# A minibinder for a Stenotrophomonas leucine rich repeat variant

A methionine, its flexible, sulfur-containing side chain flanked in sequence by a glutamate and a valine, was the most distinctive residue of the site on this target, a leucine rich repeat variant from Stenotrophomonas. The site was mostly helical, and the binder was a 70-residue miniprotein. Every structure here, and every gain or loss in binding, was a computational estimate rather than a measurement.

Target sequence: MSLLPLEVNCRSANTGRLAQEGQRMIASAWEFKRLCENESDTSFALRHADDQTWRDILSTYPELARCVAGNKTIPLAIIEQLAASDDVDVRWKIASKRRLDPALMSRLARDSDASVRHRIACNPKVSREVLELLTGDPDEMVAASAQRRLQQV

Starting binder: MKVTKSQLRIFAAEVTTLPFPASASDDEIVDEVNKFFGDPELREALKKAYREFRAKGGKPSDLEDYVDQQ

Predicted structure:
């Protein structure tokens, strides 16, 4: 997570716990629902599931789209589906993904919401081409962030 | 003035991204990030929000997660 990079000392014990839970497959939509409902537990973000289980979650519990979007292991097909969500929070979470293909990154760079476009400017995998596009953004902060990133990338 | 969630997200991402020295004060961090916001009322609202977050013990590295949960 880019907002919490490299706070090594604070994360040692917690990192071990998250890695351990991230190894188990989610077996059902109900299991994932329970993980998302546990406000004190972020292990949902690292758990794996097969493609059909992700589809079952979204069809059975569409209200969990934000939680699914927060999972770091979802396959590209699920990322593509959620990138088209009407929910800004869902699209924003998708914009942080390292596995965005170029077409999807370009689409989110043109998103109607400035925070989604800004998230693309901050994405670790953002291309120079997309950053150049964002330097012309009507939002002053998106444009400034893109310009700064071009100097670093 | 009320700050939108989108504005808070942008602010929080910049706090995390800009290279501040460990000695930077809360006001120095806010003032640097606020250079990118043109509206004085928005700048004051963001400064107040950041000060409140820090007064409650929030760490700058937690700010994006905090805003996401709002």
């Amino acid at each position: 997570m880019s907002l919490l990079p490299l706070e090594v000392n604070c994360r040692s014990a917690n990192t071990g716990r998250l890695a351990q839970e991230g190894q188990r497959m989610i077996a059902s939509a109900w299991e994932f629902k329970r993980l998302c409902e546990n406000e004190s537990d972020t292990s949902f973000a690292l758990r794996h599931a097969d493609d059909q289980t992700w589809r079952d979650i979204l069809s059975t519990y569409p209200e969990l789209a934000r939680c699914v979007a927060g999972n770091k292991t979802i396959p590209l097909a699920i990322i593509e589906q959620l990138a088209a969500s009407d929910d800004v929070d869902v699209r924003w979470k998708i914009a942080s993904k390292r596995r965005l293909d170029p077409a999807l990154m370009s689409r989110l760079a043109r998103d109607s919401d400035a925070s989604v476009r800004h998230r693309i400017a901050c994405n670790p995998k953002v291309s120079r081409e997309v950053l150049e596009l964002l330097t012309g953004d009507p939002d002053e902060m998106v444009a400034a962030s893109a310009q700064r990133r071009l100097q670093q990338v | 003035m009320k700050v939108t969630k989108s504005q808070l997200r942008i602010f929080a991402a910049e706090v995390t991204t800009l290279p501040f020295p460990a000695s930077a004060s809360d006001d120095e961090i806010v003032d640097e990030v606020n250079k990118f916001f043109g509206d004085p009322e928005l700048r004051e609202a963001l400064k107040k929000a950041y000060r409140e977050f820090r007064a409650k013990g929030g760490k700058p590295s937690d700010l994006e997660d905090y805003v996401d949960q709002q």

All mutations were in the binder. Each candidate was made from the running best and compared with it.

## 1. R9M+E64Q

There was reason to expect that R9M+E64Q would make binding weaker. The mutations replaced a positive charge in helix 1 and a negative charge in helix 4 with neutral side chains. Neither this candidate nor the starting design could be placed reliably on the target, so contacts offered no explanation. The starting design remained the running best.

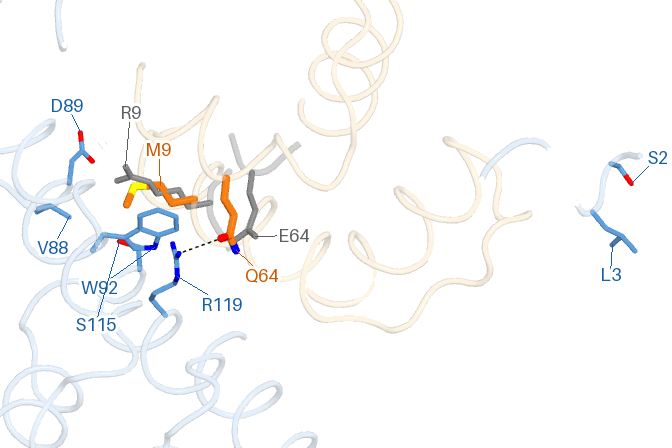
R9M+E64Q near target V88, D89, W92, S115 and R119, with old side chains in gray, new ones in orange and target residues in blue. In every panel, a dashed line is a polar contact in that particular model; the description keeps to bonds found in a majority of the models.

## 2. P19G+F37W

On this prediction, P19G+F37W would make binding much stronger. A well-defined complex emerged, with the binder's loop residue W37 resting against target E140 and M141. Tryptophan has a broader ring system than phenylalanine and may have covered the methionine better. G19, also in a loop, made no lasting contact, but replacing a rigid proline could have let the backbone settle differently, so the credit could not be divided. Both mutations were carried forward.

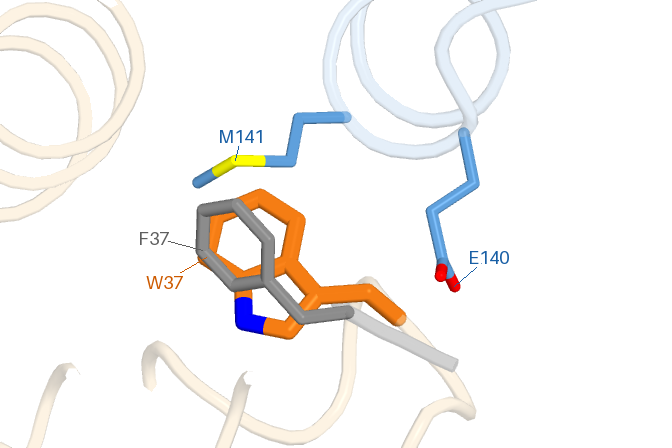
F37W beside target E140 and M141, with the old binder superimposed on the new pose.

## 3. T17E+W37F

Grafting T17E+W37F onto the running best loosened its predicted grip on the target. In helix 1, E17 reached target C122, where threonine had made no stable contact. F37 kept the contact with target M141 but lost E140.

Elsewhere, the binder's E14 gained M141, while Q7 and L42 left it and F36 left target R148. Binder K5 and R9 also came close to target R66 and K93, respectively, bringing positive charges together. The smaller ring may have let the binder shift unfavorably, though E17 could also have contributed. The candidate was dropped.

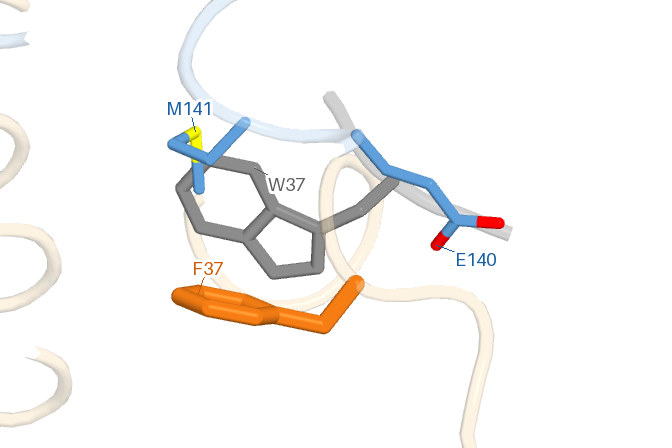
W37F beside target E140 and M141.

## 4. I10R+L42P

The computed result for I10R+L42P was much weaker binding. In the running best, I10 of helix 1 nestled among target A114, S115, H118 and M141, and L42 of helix 3 also lay against M141. The candidate had no dependable binding position. A long, charged arginine probably fitted poorly where a compact hydrophobic group had been, and proline could have disturbed helix 3. Neither mutation was kept.

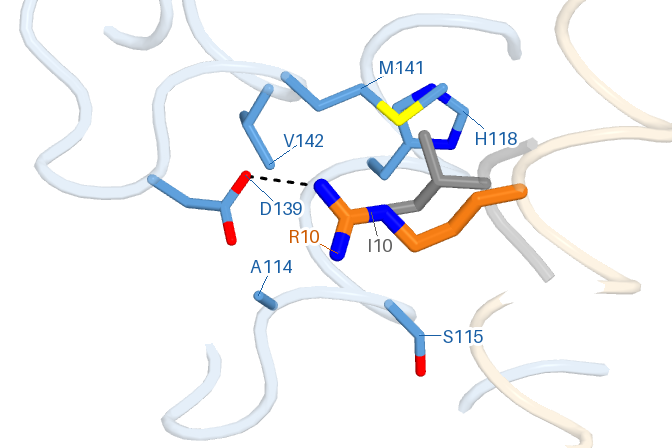
I10R among target A114, S115, H118 and M141.

## 5. T17I+K56A

Variant T17I+K56A was predicted to be affinity-enhancing. I17 gained a contact with target C122 that threonine had lacked, and a nonpolar side chain is a natural partner for cysteine. Glutamate had reached the same residue in a poorer candidate, so contact alone did not guarantee a gain. Position 56, in helix 3, had no consistent target contact as either lysine or alanine, although alanine may have supported the helix. The pair joined P19G+F37W in the running best.

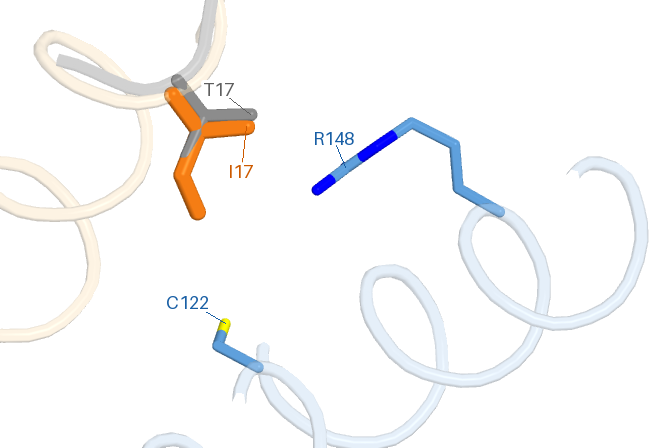
T17I near target C122 and R148.

## 6. Q7K+R9P+I10P

There was reason to expect far weaker binding from Q7K+R9P+I10P. All three positions lay in helix 1. Q7 had touched target M141, R9 had formed a salt bridge with target D89 while lying against W92 and S115, and I10 had occupied the patch between A114 and M141. No reliable complex remained. Proline lacks the backbone NH that a helix needs for hydrogen bonding, so adjacent prolines probably damaged the helix as well as removing useful side chains. The running best was unchanged.

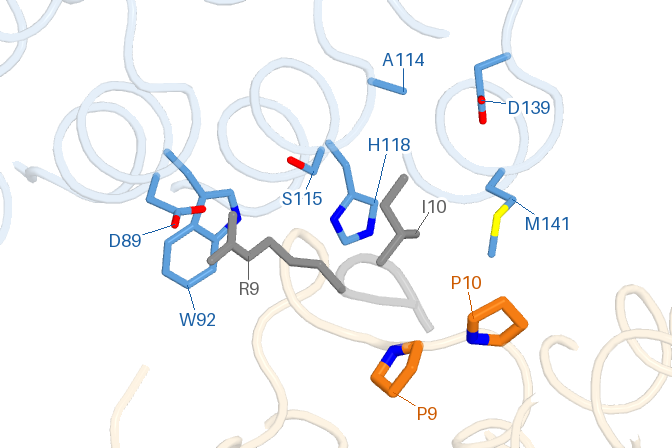
R9P and I10P near target D89, W92, S115, H118 and M141, with the variant overlaid on the earlier design's pose.

## 7. R9A+E64K

On this prediction, R9A+E64K would weaken binding greatly. The binder's R9 had paired with target D89, and its E64 with target R119. Alanine could supply neither arginine's charge nor its reach to target W92, and K64 would put a positive charge where R119 had met a negative one. The binder's placement became uncertain, plausibly through this loss of charge matching, and the candidate was discarded.

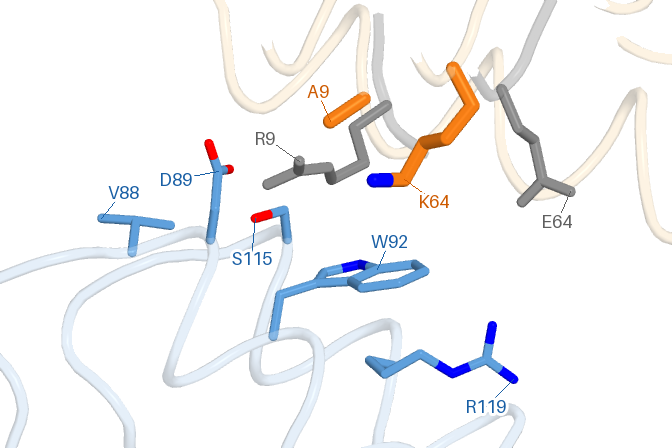
R9A+E64K near target D89, W92, S115 and R119.

## 8. F36I+W37M

Grafting F36I+W37M onto the running best sharply loosened its modelled grip. The binder's F36 had leaned on target R148, and W37 on E140 and M141. Both replacements were hydrophobic, but neither had a flat ring, and no convincing docked arrangement survived. This suggested that the loop needed shape as well as nonpolar character. Both aromatic residues stayed in the running best.

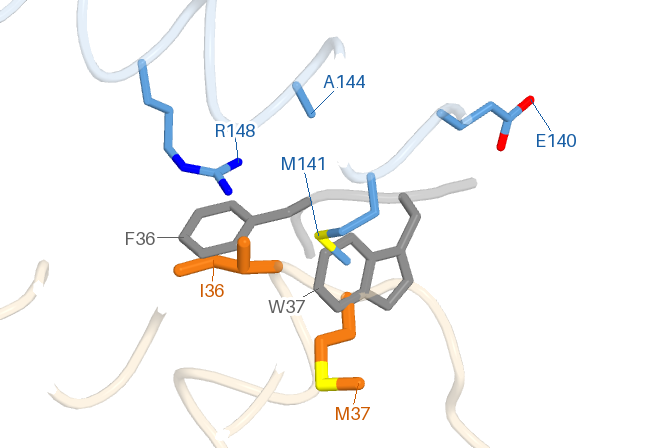
F36I+W37M near target E140, M141, A144 and R148.

## 9. A13M+E14P

For A13M+E14P, the computation gave much weaker binding. The binder's A13 had only grazed target H118 and R119. E14 had done far more, lying against H118, hydrogen bonding to H118 and S145, and forming a salt bridge with R148. The candidate found no settled position on the target. Proline could not reproduce those polar bonds and probably distorted helix 1, while methionine may have crowded its neighbors. The pair was set aside.

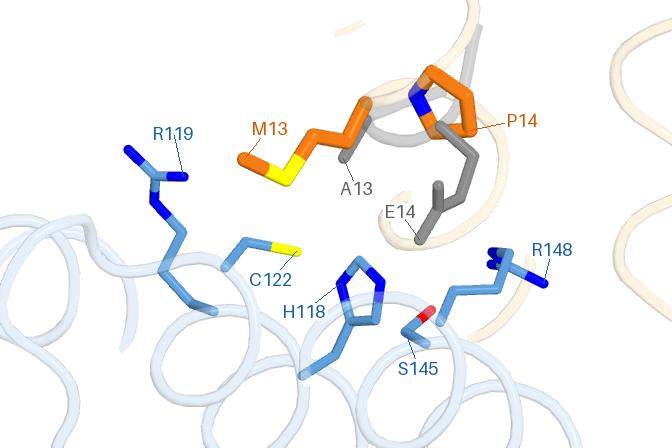
A13M+E14P near target H118, R119, S145 and R148.

## 10. R9F+I10T

Variant R9F+I10T was annotated as strongly affinity-lowering in the prediction, and its position on the target was unresolved. Phenylalanine might in principle have stacked on target W92, but it could not replace R9's salt bridge with D89. Threonine branches as isoleucine does, but is shorter and polar, so it probably covered target A114 and M141 less well. Either change could have been responsible, and neither was retained.

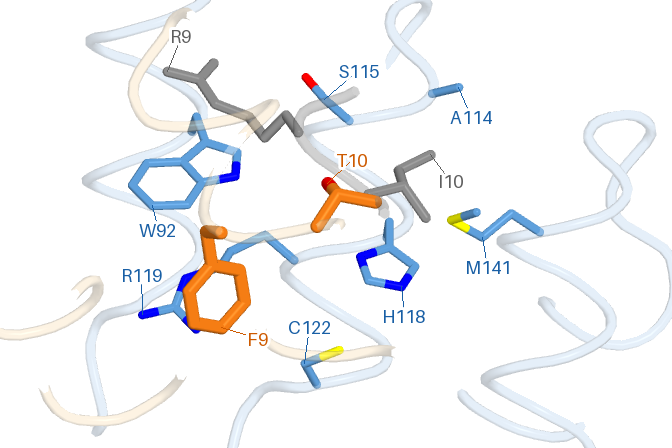
R9F+I10T near target W92, A114, S115, H118 and M141.

## 11. Q7E+R9I

There was reason to expect that Q7E+R9I would make binding much weaker. Once more, no trustworthy complex formed. Isoleucine removed the positive charge that had faced target D89. Q7E put a negative charge at a position touching target M141, whose neighbors D139 and E140 are acidic and might have repelled it. The running best stood.

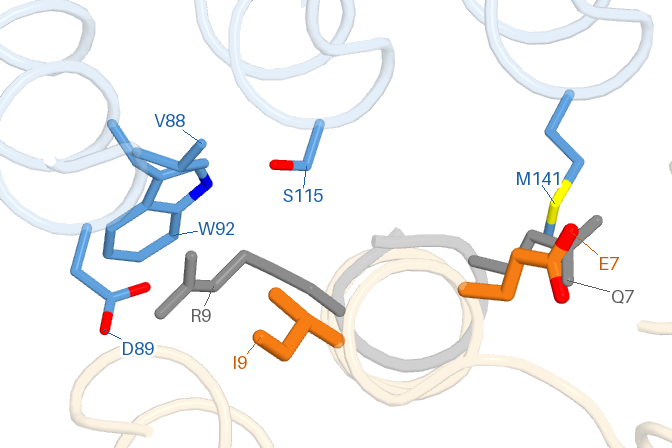
Q7E+R9I near target D89, W92, S115 and M141, with the variant superimposed on the earlier design's pose.

## 12. I10S+L46P

On this prediction, I10S+L46P would make binding far weaker. The candidate could not be docked with any certainty. A small, polar serine would have left much of I10's space beside target A114, H118 and M141 empty. The binder's L46 had only brushed M141, but a proline within helix 3 could have harmed the fold, so serine could not take all the blame. Both mutations were dropped.

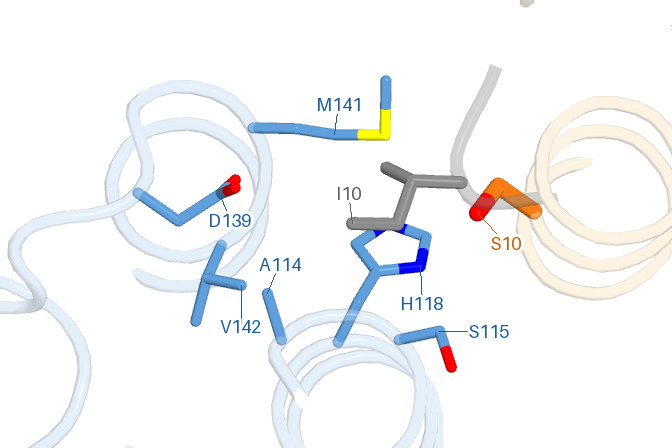
I10S among target A114, S115, H118 and M141.

## 13. F36I+W37F

Grafting F36I+W37F onto the running best loosened its predicted grip. I36 touched target A144 in place of R148, and F37 held M141 but not E140. The binder's D39 lost a backbone hydrogen bond to E140, along with an unfavorable closeness to its charge. Binder L42 left M141, while R9 gained packing against target D89.

The candidate was not kept, but it differed from F36I+W37M only at position 37. With phenylalanine there, the complex stayed well defined and the predicted loss was smaller, suggesting that an aromatic ring suited this spot better than a flexible chain.

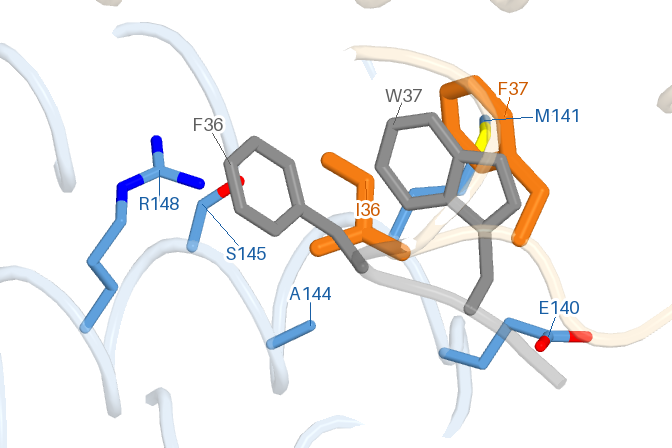
F36I+W37F near target E140, M141, A144 and R148.

## 14. E14A+F36W

The computed outcome for E14A+F36W was much weaker binding, with no clear placement on the target. Both original residues had contacted target R148. Alanine could provide neither E14's salt bridge to it nor the hydrogen bonds to H118 and S145. Tryptophan kept position 36 aromatic but may have been too bulky, a possibility this pair could not test separately. The candidate was discarded.

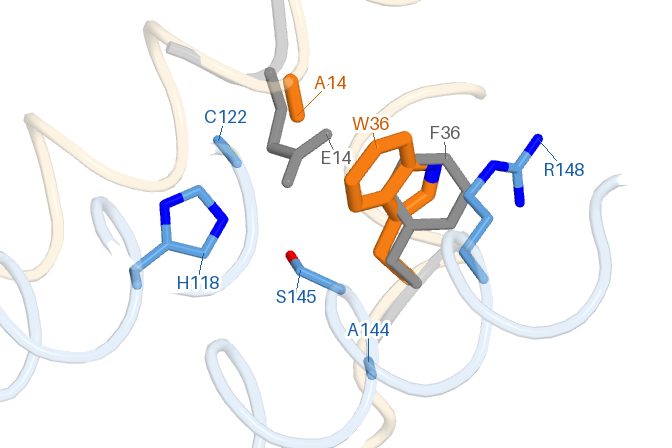
E14A+F36W near target H118, A144, S145 and R148.

## 15. F11A+E14R

Variant F11A+E14R was predicted to be strongly affinity-lowering. The binder again lacked a reliable docking position. R14 reversed the charge facing target R148, probably turning attraction into repulsion. F11, in helix 1, had made only marginal contact with target M141, though losing so large a side chain might have loosened the binder's own packing. Neither mutation was carried forward.

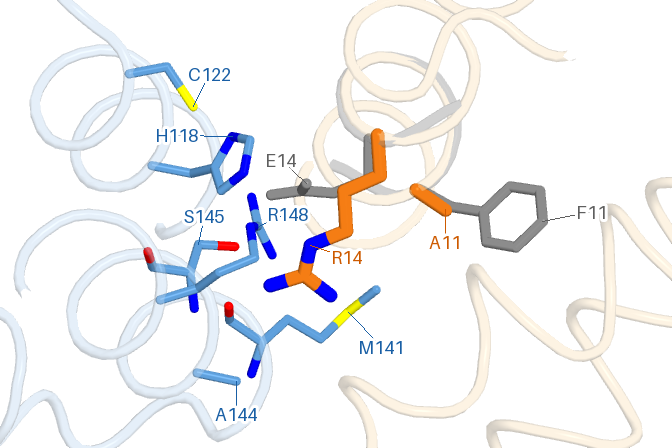
F11A+E14R near target H118, M141, S145 and R148, with the variant overlaid on the earlier design's pose.

## 16. N34S+F36Y+D68E

There was reason to expect that N34S+F36Y+D68E would make binding stronger. Y36 lay across target E140, M141 and A144, whereas phenylalanine had met R148. In helix 2, S34 just reached M141, where asparagine had made no stable contact. In helix 4, D68 had formed a salt bridge with target K93 but sat near the like-charged D89. The longer E68 gave up both and rested on target W92.

The binder's W37 shifted from target E140 to D139, against which it packed and formed a hydrogen bond. E14 gained M141, Q7 lost it, and G38 lost a backbone hydrogen bond to E140. Broader coverage by Y36 and relief of repulsion at D89 were both plausible reasons for the gain. All three mutations entered the running best.

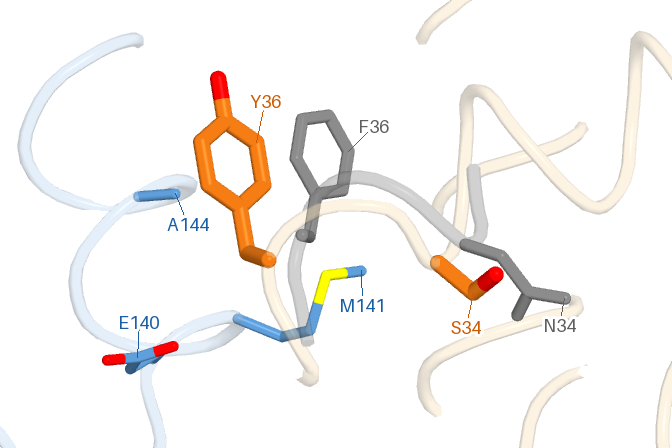
N34S and F36Y near target E140, M141 and A144, with the old binder superimposed on the new pose.

## 17. E14V+A49Y

On this prediction, E14V+A49Y would make binding much weaker. The complex remained defined, but V14 kept only the contact with target M141, losing glutamate's interactions with H118, S145 and R148. Binder Y36 also slipped off target E140, and W37 no longer packed against D139. Position 49, in helix 3, made no persistent target contact before or after. Losing E14's polar bonds was the likeliest cause, although tyrosine might have strained the fold. The pair was not kept.

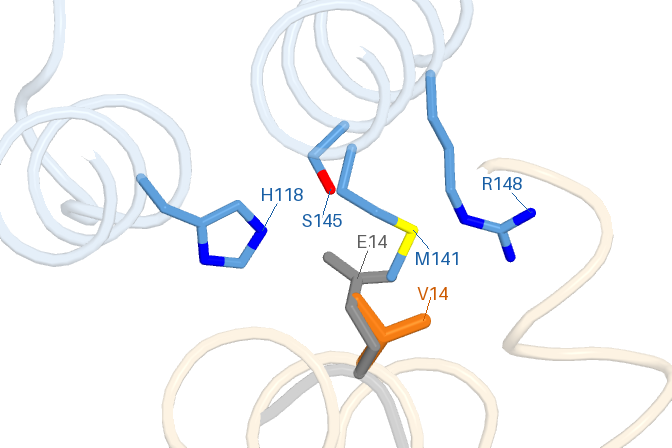
E14V among target H118, M141, S145 and R148.

## The final design

The best design overall was candidate 16, carrying T17I+P19G+N34S+F36Y+F37W+K56A+D68E. It had a confidently modelled interface and was predicted to bind far better than the start.

Final binder: MKVTKSQLRIFAAEVTILGFPASASDDEIVDEVSKYWGDPELREALKKAYREFRAAGGKPSDLEDYVEQQ

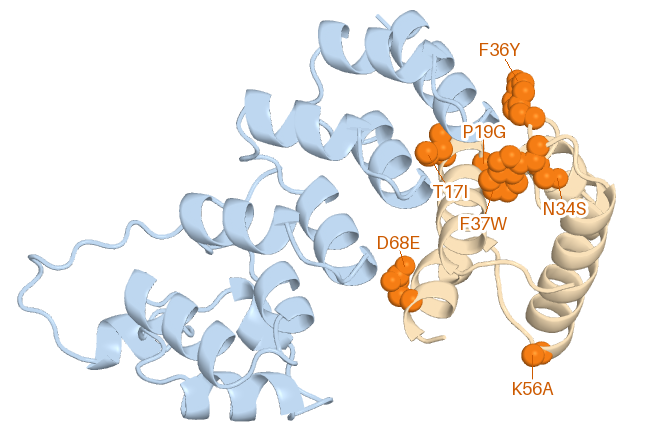
The whole final complex, with the target in pale blue, the binder in pale orange and side chains that differ from the start as orange spheres.

## What the target wanted

The predictions favored an intact helix 1 presenting three kinds of side chain: positively charged R9 against target D89 and W92, hydrophobic I10 among A114, S115, H118 and M141, and acidic E14 bonding to H118, S145 and R148. In the final model, binder K5 also paired with target D89, S6 hydrogen bonded to D113, L18 lay against R148, and E68 in helix 4 touched W92.

They also favored an aromatic pair in the binder's loop around target M141, with Y36 extending to E140 and A144 and W37 bonding to D139. Isoleucine at binder position 17, near target C122, was part of a favorable pair.

The predictions disfavored candidates with prolines in the helices, no positive charge at 9, polar or charged residues at 10, no acid at 14, or smaller side chains at 37, especially a nonaromatic one. Because mutations always came in groups, these preferences rested mainly on recurring patterns and modelled contacts.